# A Binder for an Aromatic and Cationic Surface on Cytidine Deaminase

## The Site and the Starting Interface

The site asks a binder to solve two problems at once. Its centre is greasy and aromatic, which rewards close-fitting nonpolar side chains, yet a lysine stands beside that centre and acidic residues lie nearby. A binder must therefore cover the nonpolar surface without leaving the charges unanswered.

The target is cytidine deaminase, the enzyme that converts cytidine to uridine. The binder is an antibody Fv, a heavy and a light variable domain, and residues are numbered sequentially along each chain as shown.

Target, cytidine deaminase: MKTAEMLRIAREVSENAYSPYSKVRVAAVLYGEDGVYTGVNVENASFGLTVCAERIAVFKAISEGKRKFAKMLIYSPNLLPYPCGACRQVLAEFFSEDFEIIVTNGIEEEKFTLGELLPFNFKL

Starting design, heavy and light chains: VH: QVQLVQSGAEVVKPGASVKVSCKASGYTFTDQIMHWVRQAPGQGLEWIGSIIPFDGRANYAQKFQGRATLTVDTSISTAYMELSRLRSDDTAVYYCTRQRNPLILTFDVWGKGTTVTVSS VL: DIVMTQTPLSLSVTPGQPASISCKSSQSLLDKYGNTDLSWYLQKPGQSPQSLIYKVSNRLSGVPDRFSGSGSGTDFTLKISRVEAEDVGVYYCGQESFLPFTFGSGTKVEIK

Backbone model:
């Protein structure tokens, strides 16, 4: 799937974000061999209970039994939505170090591998 | 009682950076969003950005994107605002202010302000 | 960005008389959650701003009942039923409904 199509999906789904506190809307589009999974941020007044867009996308895909993924696009109209450390660690549970992550605000675009974002991930 | 205590006045040269601190007390620092607002001499209020102390996620007004950096140190309940590539029109009083969640969502507590003067 | 337009820019009031400040937004402040996050702030001379009103019409604790807010959509009003000497300062409206958050240019209230 091309980045432009992932961005189109992300823009549309970002309107479903639940962010009454920060007002920041974030969407994630996870592309795998068998389809696309989307997530949006879902805030809680206790911010430790907030679930980021990328985790929702991953958890939806995993809960449907999917295990093979190619890339993720993370979009916000409000900022460049770099994943936080907790989200990077959750992604590292399921994705390889060469997994592609695209971060965009619709104007600027930055590409990373997961390995670049988490150079010392937790391993057994 | 809730307080936001800011660092002292700064005089800096054009092109330099400044880092203003804001120490919170009287509430659970990670439960509320921290905002930064500035006021140039004789002017109104300008929102710079916000940070969620729980996870460090920050966002900025477009004017400050790439120049402002908001951070927190939750171990000492302190927020920081760094502004780089300073110019004379960055001379202002810089305020930290708390957004009260979940019912109010306005800036209910303000720091005293930190005067930043950019002069050659 | 949402432009917040305040009128008047300054207001000179005889003590005990009412005052009214208008704030207009360049677009509706009603968000998808059914909230309108329009606040009013007072900055007394030499002080930090203080919030008076949140969500259009709700007074913060400790704010006298002579302050009232009203409005919807794009048009909002702060009223002071009887202006007192301690009410002198610059009043700002601000919107927190959409990023980036924005403020009005201010209304200076003085006693004549």
């Amino acid at each position: 799937m091309k980045t432009a199509e992932m961005l189109r999906i992300a823009r549309e789904v970002s309107e479903n974000a639940y962010s009454p506190y920060s007002k920041v809307r974030v969407a994630a589009v996870l592309y795998g061999e068998d389809g696309v999974y989307t997530g949006v941020n879902v805030e809680n007044a206790s911010f430790g209970l907030t679930v980021c867009a990328e985790r929702i996308a991953v958890f939806k895909a995993i809960s449907e039994g999917k295990r093979k993924f190619a890339k993720m696009l993370i979009y916000s109209p409000n900022l460049l939505p770099y994943p936080c450390g907790a989200c990077r660690q959750v992604l590292a549970e399921f994705f390889s170090e060469d997994f592609e992550i695209i971060v965009t605000n619709g104007i600027e675009e930055e590409k990373f591998t997961l390995g670049e974002l988490l150079p010392f991930n937790f391993k057994l | 009682q809730v307080q936001l205590v800011q660092s002292g006045a700064e005089v800096v040269k054009p092109g330099a950076s400044v880092k203003v601190s804001c120490k919170a007390s009287g509430y659970t620092f990670t439960d509320q969003i921290m905002h930064w607002v500035r006021q140039a001499p004789g002017q109104g209020l300008e929102w710079i950005g916000s940070i969620i102390p729980f996870d460090g996620r920050a966002n900025y007004a477009q004017k400050f994107q790439g120049r402002a950096t908001l951070t927190v140190d939750t171990s000492i309940s302190t927020a920081y605002m760094e502004l780089s590539r300073l110019r004379s029109d960055d001379t202002a009083v810089y305020y930290c202010t708390r957004q009260r969640n979940p019912l109010i969502l306005t800036f209910d507590v303000w720091g005293k302000g930190t005067t930043v003067t950019v002069s050659s | 960005d949402i432009v917040m337009t305040q009128t008047p820019l300054s207001l000179s009031v005889t003590p005990g008389q009412p005052a009214s400040i208008s704030c207009k937004s360049s677009q509706s402040l009603l968000d998808k959650y059914g909230n309108t996050d329009l606040s009013w702030y007072l900055q007394k001379p030499g002080q930090s701003p203080q919030s008076l009103i949140y969500k259009v019409s709700n007074r913060l604790s400790g704010v006298p009942d002579r302050f009232s807010g009203s409005g919807s959509g794009t048009d909002f009003t702060l009223k002071i039923s009887r202006v007192e000497a301690e009410d002198v300062g610059v009043y700002y409206c601000g919107q927190e409904s959409f990023l980036p958050f924005t403020f009005g240019s201010g209304t200076k209230v003085e006693i004549k």

All structures and binding outcomes discussed here come from computation; none has been measured.

In the starting model, the target's Tyr21 and Phe47 form the aromatic centre. Heavy Ile33 touches both, heavy Ile52 and Phe54 cover Phe47, and heavy Asn101, Pro102 and Leu105 lie against Tyr21. Heavy Asn59 meets the target's Val24 and Leu79. On the other side, light Leu99 covers Lys23, Val24 and Asn78, while light Asp31 and Asp37 form salt bridges with Lys23. Light Lys32 and Tyr33 reach the stretch from Glu15 to Pro20.

## Tyr21, Phe47 and the Facing Loops

The first variant carries heavy P102L, in the third heavy loop. This replacement likely makes the binder, relative to the running best, neither tighter nor looser, so the starting design stays in place. Proline at this position rests on the target's Tyr21 and Ala45; leucine keeps only a slight contact with Ala45. Both side chains are nonpolar, which may be why the reduced contact costs little in the prediction.

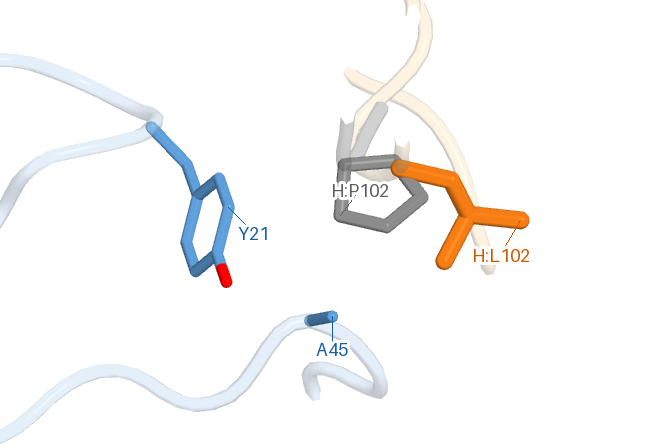
Heavy P102L near the target's Tyr21 and Ala45, with the old side chain in gray, the new one in orange and the target's residues in blue. The close-ups each come from a single predicted structure, whose polar contacts are dashed; only those that persist from model to model count as bonds in the text.

The next variant pairs heavy F54D, in the second heavy loop, with light L99Y, in the third light loop. Heavy F54D/light L99Y in the binder — predicted to weaken binding to the target severely; the pair is not carried forward. Phe54 covers the target's Phe47 and Gly48, and Leu99 covers Lys23, Val24 and Asn78. The model of the variant is too uncertain to show what replaces these contacts. Aspartate is a poor substitute for an aromatic ring against Phe47, a plausible part of the loss, but the two replacements cannot be separated.

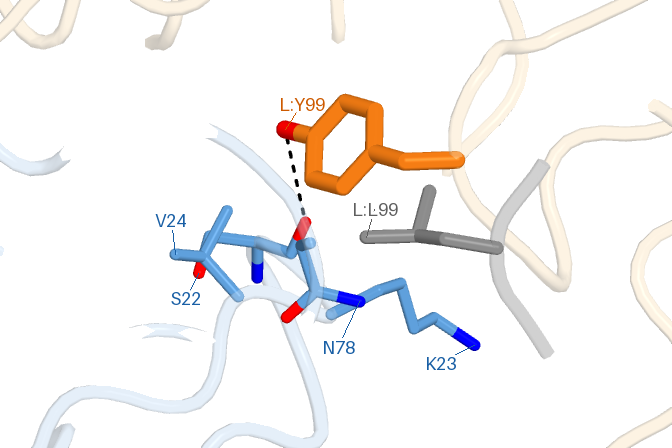
Light L99Y near the target's Ser22, Lys23, Val24 and Asn78.

## The First Loops of Both Chains

Light K32N/Y33D changes two neighbours in the first light loop. Binding affinity following the double replacement turns out unchanged in the prediction, and the starting design remains the running best. Lys32 uses its side chain to hydrogen-bond to the backbone of the target's Glu15 and Ala17; Asn32 keeps the bond to the Glu15 backbone and adds one to the Glu15 side chain. Tyr33 hydrogen-bonds to the backbone of Ala17 and Ser19 and lies against Tyr18, Ser19 and Pro20, whereas Asp33 touches only Tyr18. The new bond to Glu15 may offset part of what is lost around Tyr33.

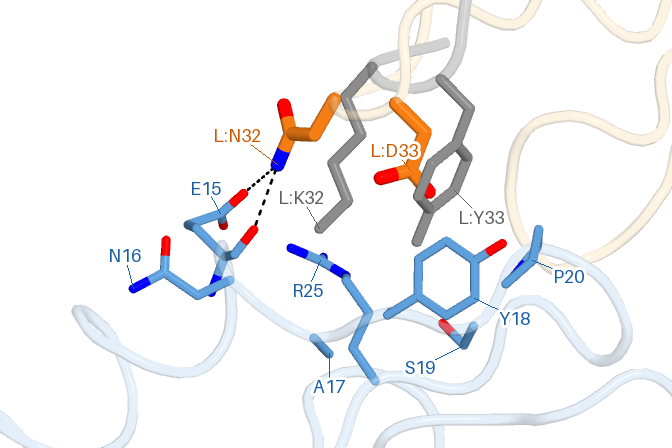
Light K32N and Y33D near the target's Glu15, Asn16, Ala17, Tyr18, Ser19, Pro20 and Arg25.

Heavy D31Q lies in the first heavy loop. With this replacement installed, the binder will, by prediction, prove an equivalent binder, and Asp31 is retained. The aspartate makes only slight contact with the target's Ala45 and Phe47. Glutamine hydrogen-bonds to Ser46 and to the backbone of Phe47, yet no gain follows. Such bonds may do little more than replace bonds to water.

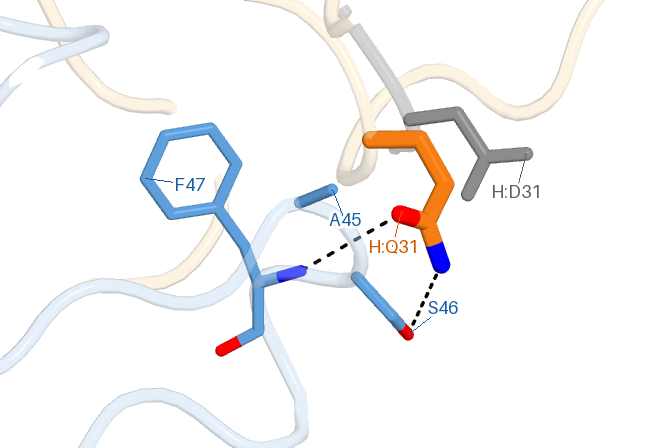
Heavy D31Q near the target's Ala45, Ser46 and Phe47.

Light K32D returns to the first light loop and reverses the charge there. Taken alone, the K32D variant may well bind the target as tightly as the running best, according to the model, and it is not adopted. Lysine's hydrogen bonds to the backbone of Glu15 and Ala17 disappear, and aspartate forms a salt bridge with the target's Arg25 instead. One polar interaction seems to stand in for another.

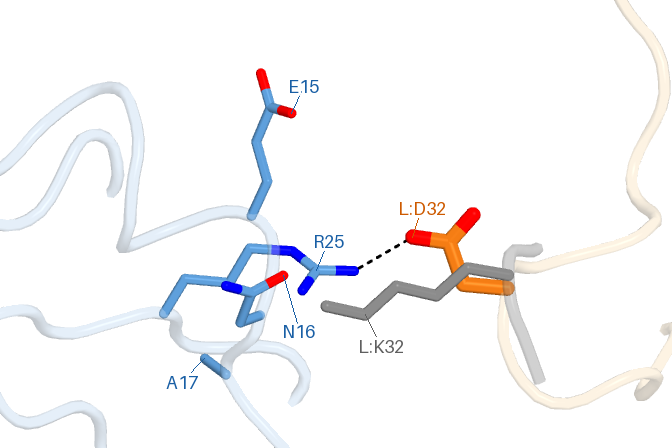
Light K32D near the target's Glu15, Asn16, Ala17 and Arg25.

## Heavy Position 52 and the Loop Beside Lys23

Heavy I52Y/light E96R alters the second heavy loop and the third light loop together. The pair likely makes the binder, relative to the running best, a looser binder in the prediction, and both original residues stay. Ile52 lies against the target's Phe47, while Glu96 hydrogen-bonds to Lys23 through its own backbone. The variant's contacts are not modelled with confidence, so they cannot explain the loss. Arginine does bring positive charge towards Lys23, a possible handicap, but the larger tyrosine could equally be responsible.

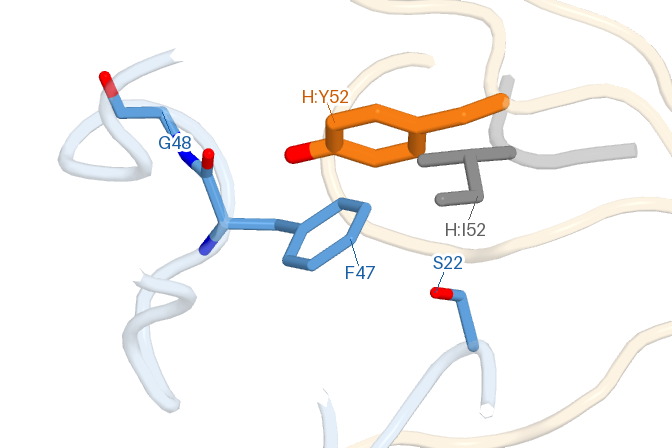
Heavy I52Y near the target's Ser22, Phe47 and Gly48.

Heavy I52L/light S97I is a gentler change at the same heavy position, joined by a nonpolar residue in the third light loop. Heavy I52L/light S97I in the binder — expected to weaken binding to the target; neither replacement is kept. Leu52 still rests on Phe47, as Ile52 does, and light residue 97 grazes Lys23 before and after. The salt bridge between light Asp31 and Lys23 is lost, but the contacts give no firm account of the result. Nor can the loss be assigned to one replacement.

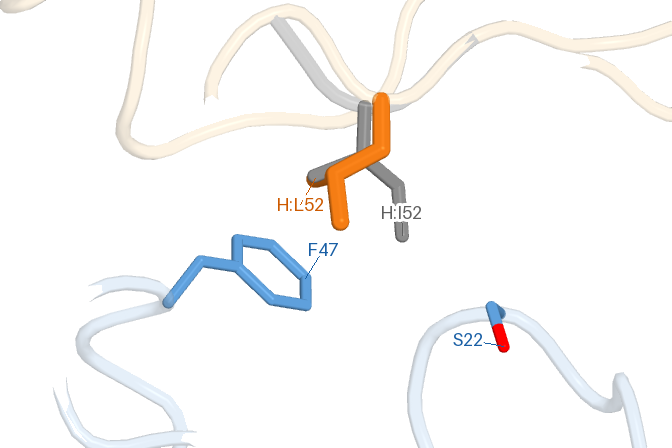
Heavy I52L near the target's Ser22 and Phe47.

## The Val24–Leu79 Patch and the Third Heavy Loop

Heavy R57M/Q99F replaces two polar residues, one in the second heavy loop and one in the third. Binding affinity following this pair turns out higher in the prediction, and both replacements enter the running best. Arg57 forms a salt bridge with the target's Glu43; Met57 gives that up and lies against Val24 and Leu79. Gln99 loses its hydrogen bond to the Tyr21 backbone, and Phe99 makes only slight contact with Tyr21. Nonpolar Met57 plausibly suits its new neighbours, though the pair shares the credit. The light Asp31 salt bridge to Lys23 is absent here too, so its loss does not by itself imply a weaker prediction.

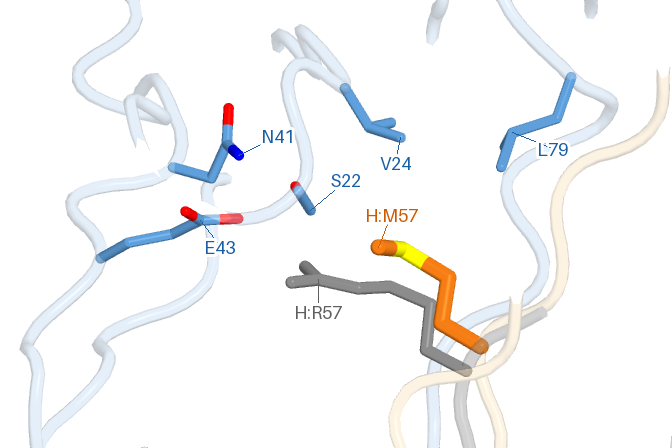
Heavy R57M near the target's Ser22, Val24, Asn41, Glu43 and Leu79.

Heavy N101M is built on that new running best. With N101M installed, the binder will, by prediction, prove a superior binder, and methionine is carried forward. In the preceding design, Asn101 touches Tyr21 and hydrogen-bonds to the backbone of Ala45. Met101 loses that bond but covers Tyr21, Ala45 and Phe47. As the only change, it can take the credit: a longer, nonpolar side chain probably suits this aromatic surface better than a short amide.

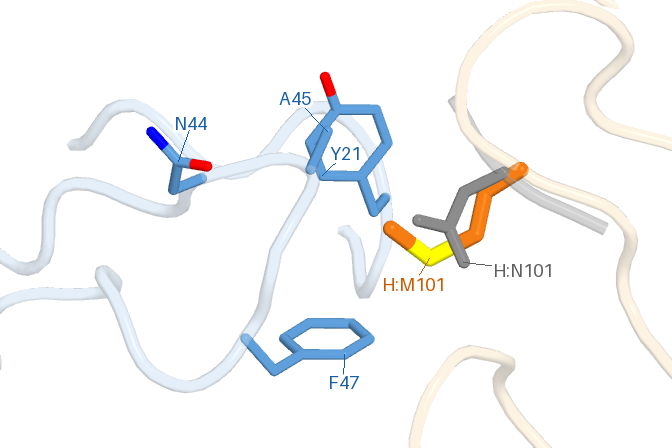
Heavy N101M near the target's Tyr21, Asn44, Ala45 and Phe47.

Heavy I52R/M101Y then changes both sides of the Phe47 contact. Taken together, these replacements may well bind the target far less tightly than the running best, in the model's estimate, and Ile52 and Met101 remain. The contacts do not foretell this. Arg52 still touches Phe47 and gains a salt bridge with Glu43, Tyr101 touches the same three residues as Met101, and heavy Asn59 gains contact with Leu79. The cause stays open, as does each replacement's share.

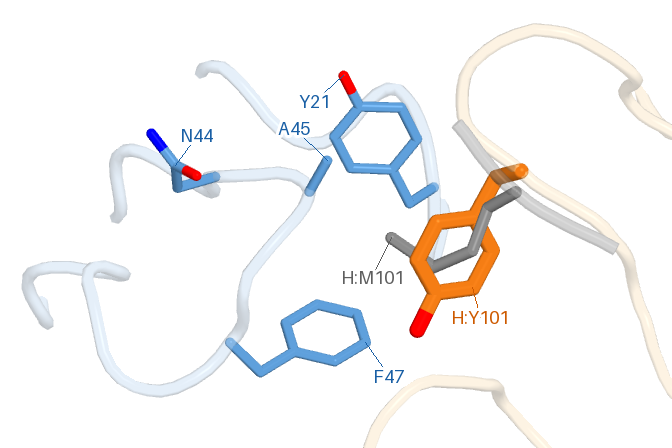
Heavy M101Y near the target's Tyr21, Asn44, Ala45 and Phe47.

## Lys23 and the Light Chain, with Heavy Positions 59 and 105

Light F101S removes an aromatic ring from the third light loop. The replacement likely makes the binder, relative to the running best, neither tighter nor looser, as predicted, and Phe101 is retained. Phe101 rests on Lys23; Ser101 has no lasting contact with the target, and the backbone hydrogen bond from light Glu96 to Lys23 also goes. In return, light Asp31 regains its salt bridge with Lys23, heavy Ile52 touches Ser22 and heavy Asn59 touches Leu79. These gains may balance the losses.

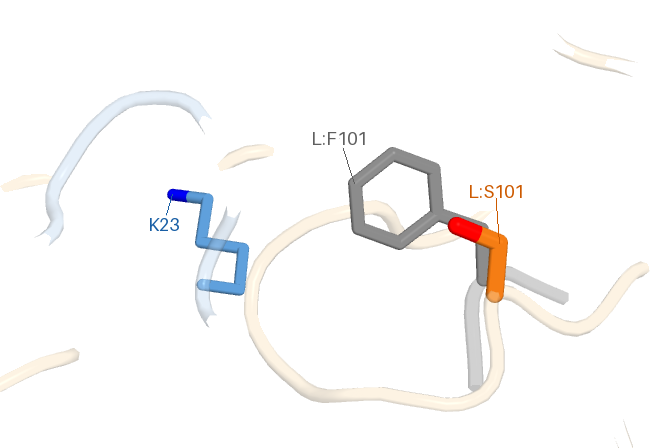
Light F101S near the target's Lys23.

Heavy N59V/light Y33D combines a nonpolar replacement in the second heavy loop with an acidic one in the first light loop. Heavy N59V/light Y33D in the binder — predicted to strengthen binding to the target; both are carried forward. Asn59 touches Val24, and Val59 touches Val24 and Asn78. Asp33 keeps Tyr33's contact with Tyr18 but loses those with Ser19 and Pro20 and the hydrogen bonds to the Ala17 and Ser19 backbone. Light Lys32 shifts from bonding the Glu15 and Ala17 backbone to lying against Glu15 and Asn16. Valine's nonpolar match to Val24 is a plausible contributor, but the pair does not isolate it.

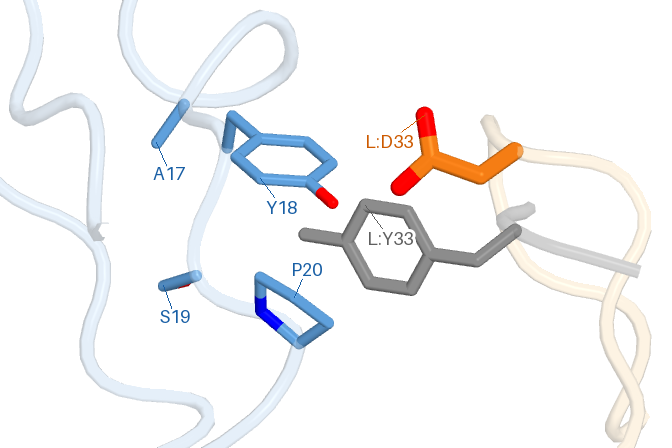
Light Y33D near the target's Ala17, Tyr18, Ser19 and Pro20.

Heavy L105F/light L99N alters a residue facing Tyr21 and another beside Lys23. Binding affinity following this pair turns out much lower in the prediction, and both leucines stay. Phe105 still touches Tyr21. Asn99 hydrogen-bonds to the backbone of Ser22 and Lys23 and keeps its contact with Lys23, but no longer covers Val24 or Asn78. Exchanging a nonpolar side chain for a polar one beside Val24 may contribute, although Phe105 cannot be excluded as a cause.

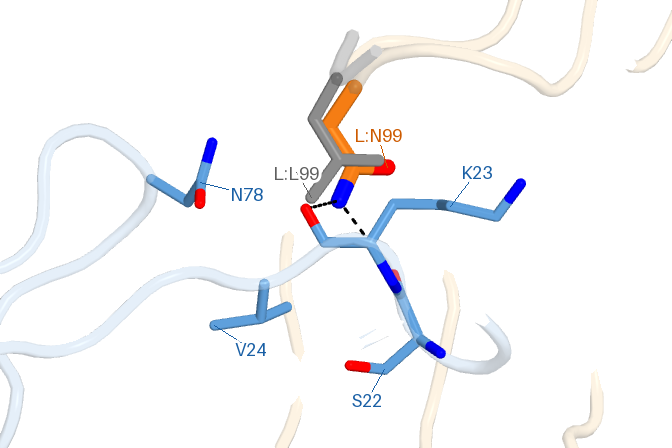
Light L99N near the target's Ser22, Lys23, Val24 and Asn78.

Light N35I lies in the first light loop. With N35I installed, the binder will, by prediction, prove an equivalent binder, and Asn35 stays. Neither side chain has a lasting contact with the target, which fits the absence of a clear effect.

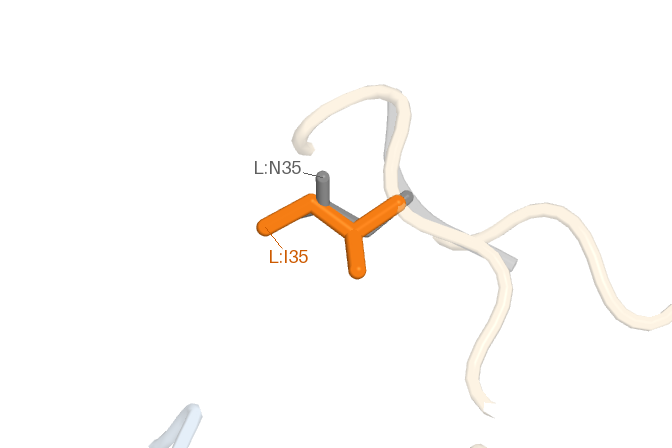
Light N35I, with no target residue close enough to be drawn.

## The Final Interface

The overall best is the design carrying heavy R57M, N59V, Q99F and N101M with light Y33D. It is predicted to bind far better than the starting design, and its interface is modelled with confidence.

Final design, heavy and light chains: VH: QVQLVQSGAEVVKPGASVKVSCKASGYTFTDQIMHWVRQAPGQGLEWIGSIIPFDGMAVYAQKFQGRATLTVDTSISTAYMELSRLRSDDTAVYYCTRFRMPLILTFDVWGKGTTVTVSS VL: DIVMTQTPLSLSVTPGQPASISCKSSQSLLDKDGNTDLSWYLQKPGQSPQSLIYKVSNRLSGVPDRFSGSGSGTDFTLKISRVEAEDVGVYYCGQESFLPFTFGSGTKVEIK

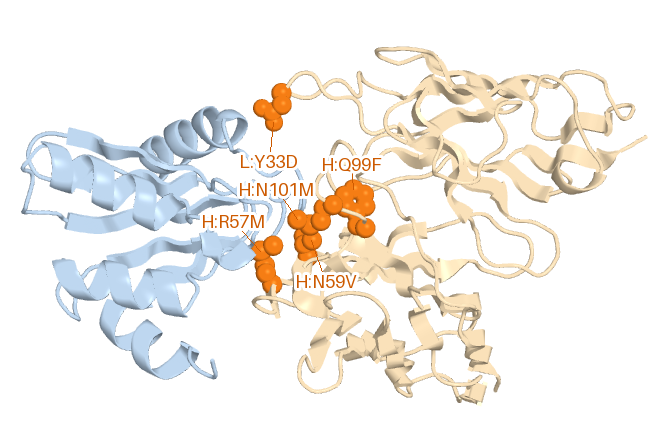
The whole final complex, with the target in pale blue, the binder in pale orange and the side chains that differ from the start as orange spheres.

## What This Target Wants from a Binder

The predictions favor a nonpolar heavy-chain surface over Tyr21, Ala45 and Phe47. The clearest evidence is at heavy position 101, where methionine alone improves on asparagine. Tyrosine there is unresolved, since it was tried only alongside I52R. Heavy Ile52 and Phe54 look worth keeping: every variant that changes either is predicted to be weaker, though always with a second replacement present. Heavy Pro102 appears more tolerant, at least of leucine.

Beside this centre, the predictions favor nonpolar side chains near Val24 and Leu79, with methionine at heavy 57 and valine at heavy 59, although each arrived with a partner. Light Leu99 is best left alone, as both variants that change it are predicted to be much weaker, again in pairs. Around Lys23, light Asp37 and the backbone of Glu96 supply polar contacts in the final model, and Phe101 tolerates serine without clear loss. The first light loop is permissive at positions 32, 33 and 35, so it offers room for change but little demonstrated gain.

What to avoid, on this evidence, is trading nonpolar cover for a new polar contact at the centre. Extra hydrogen bonds or salt bridges there did not ensure a better prediction.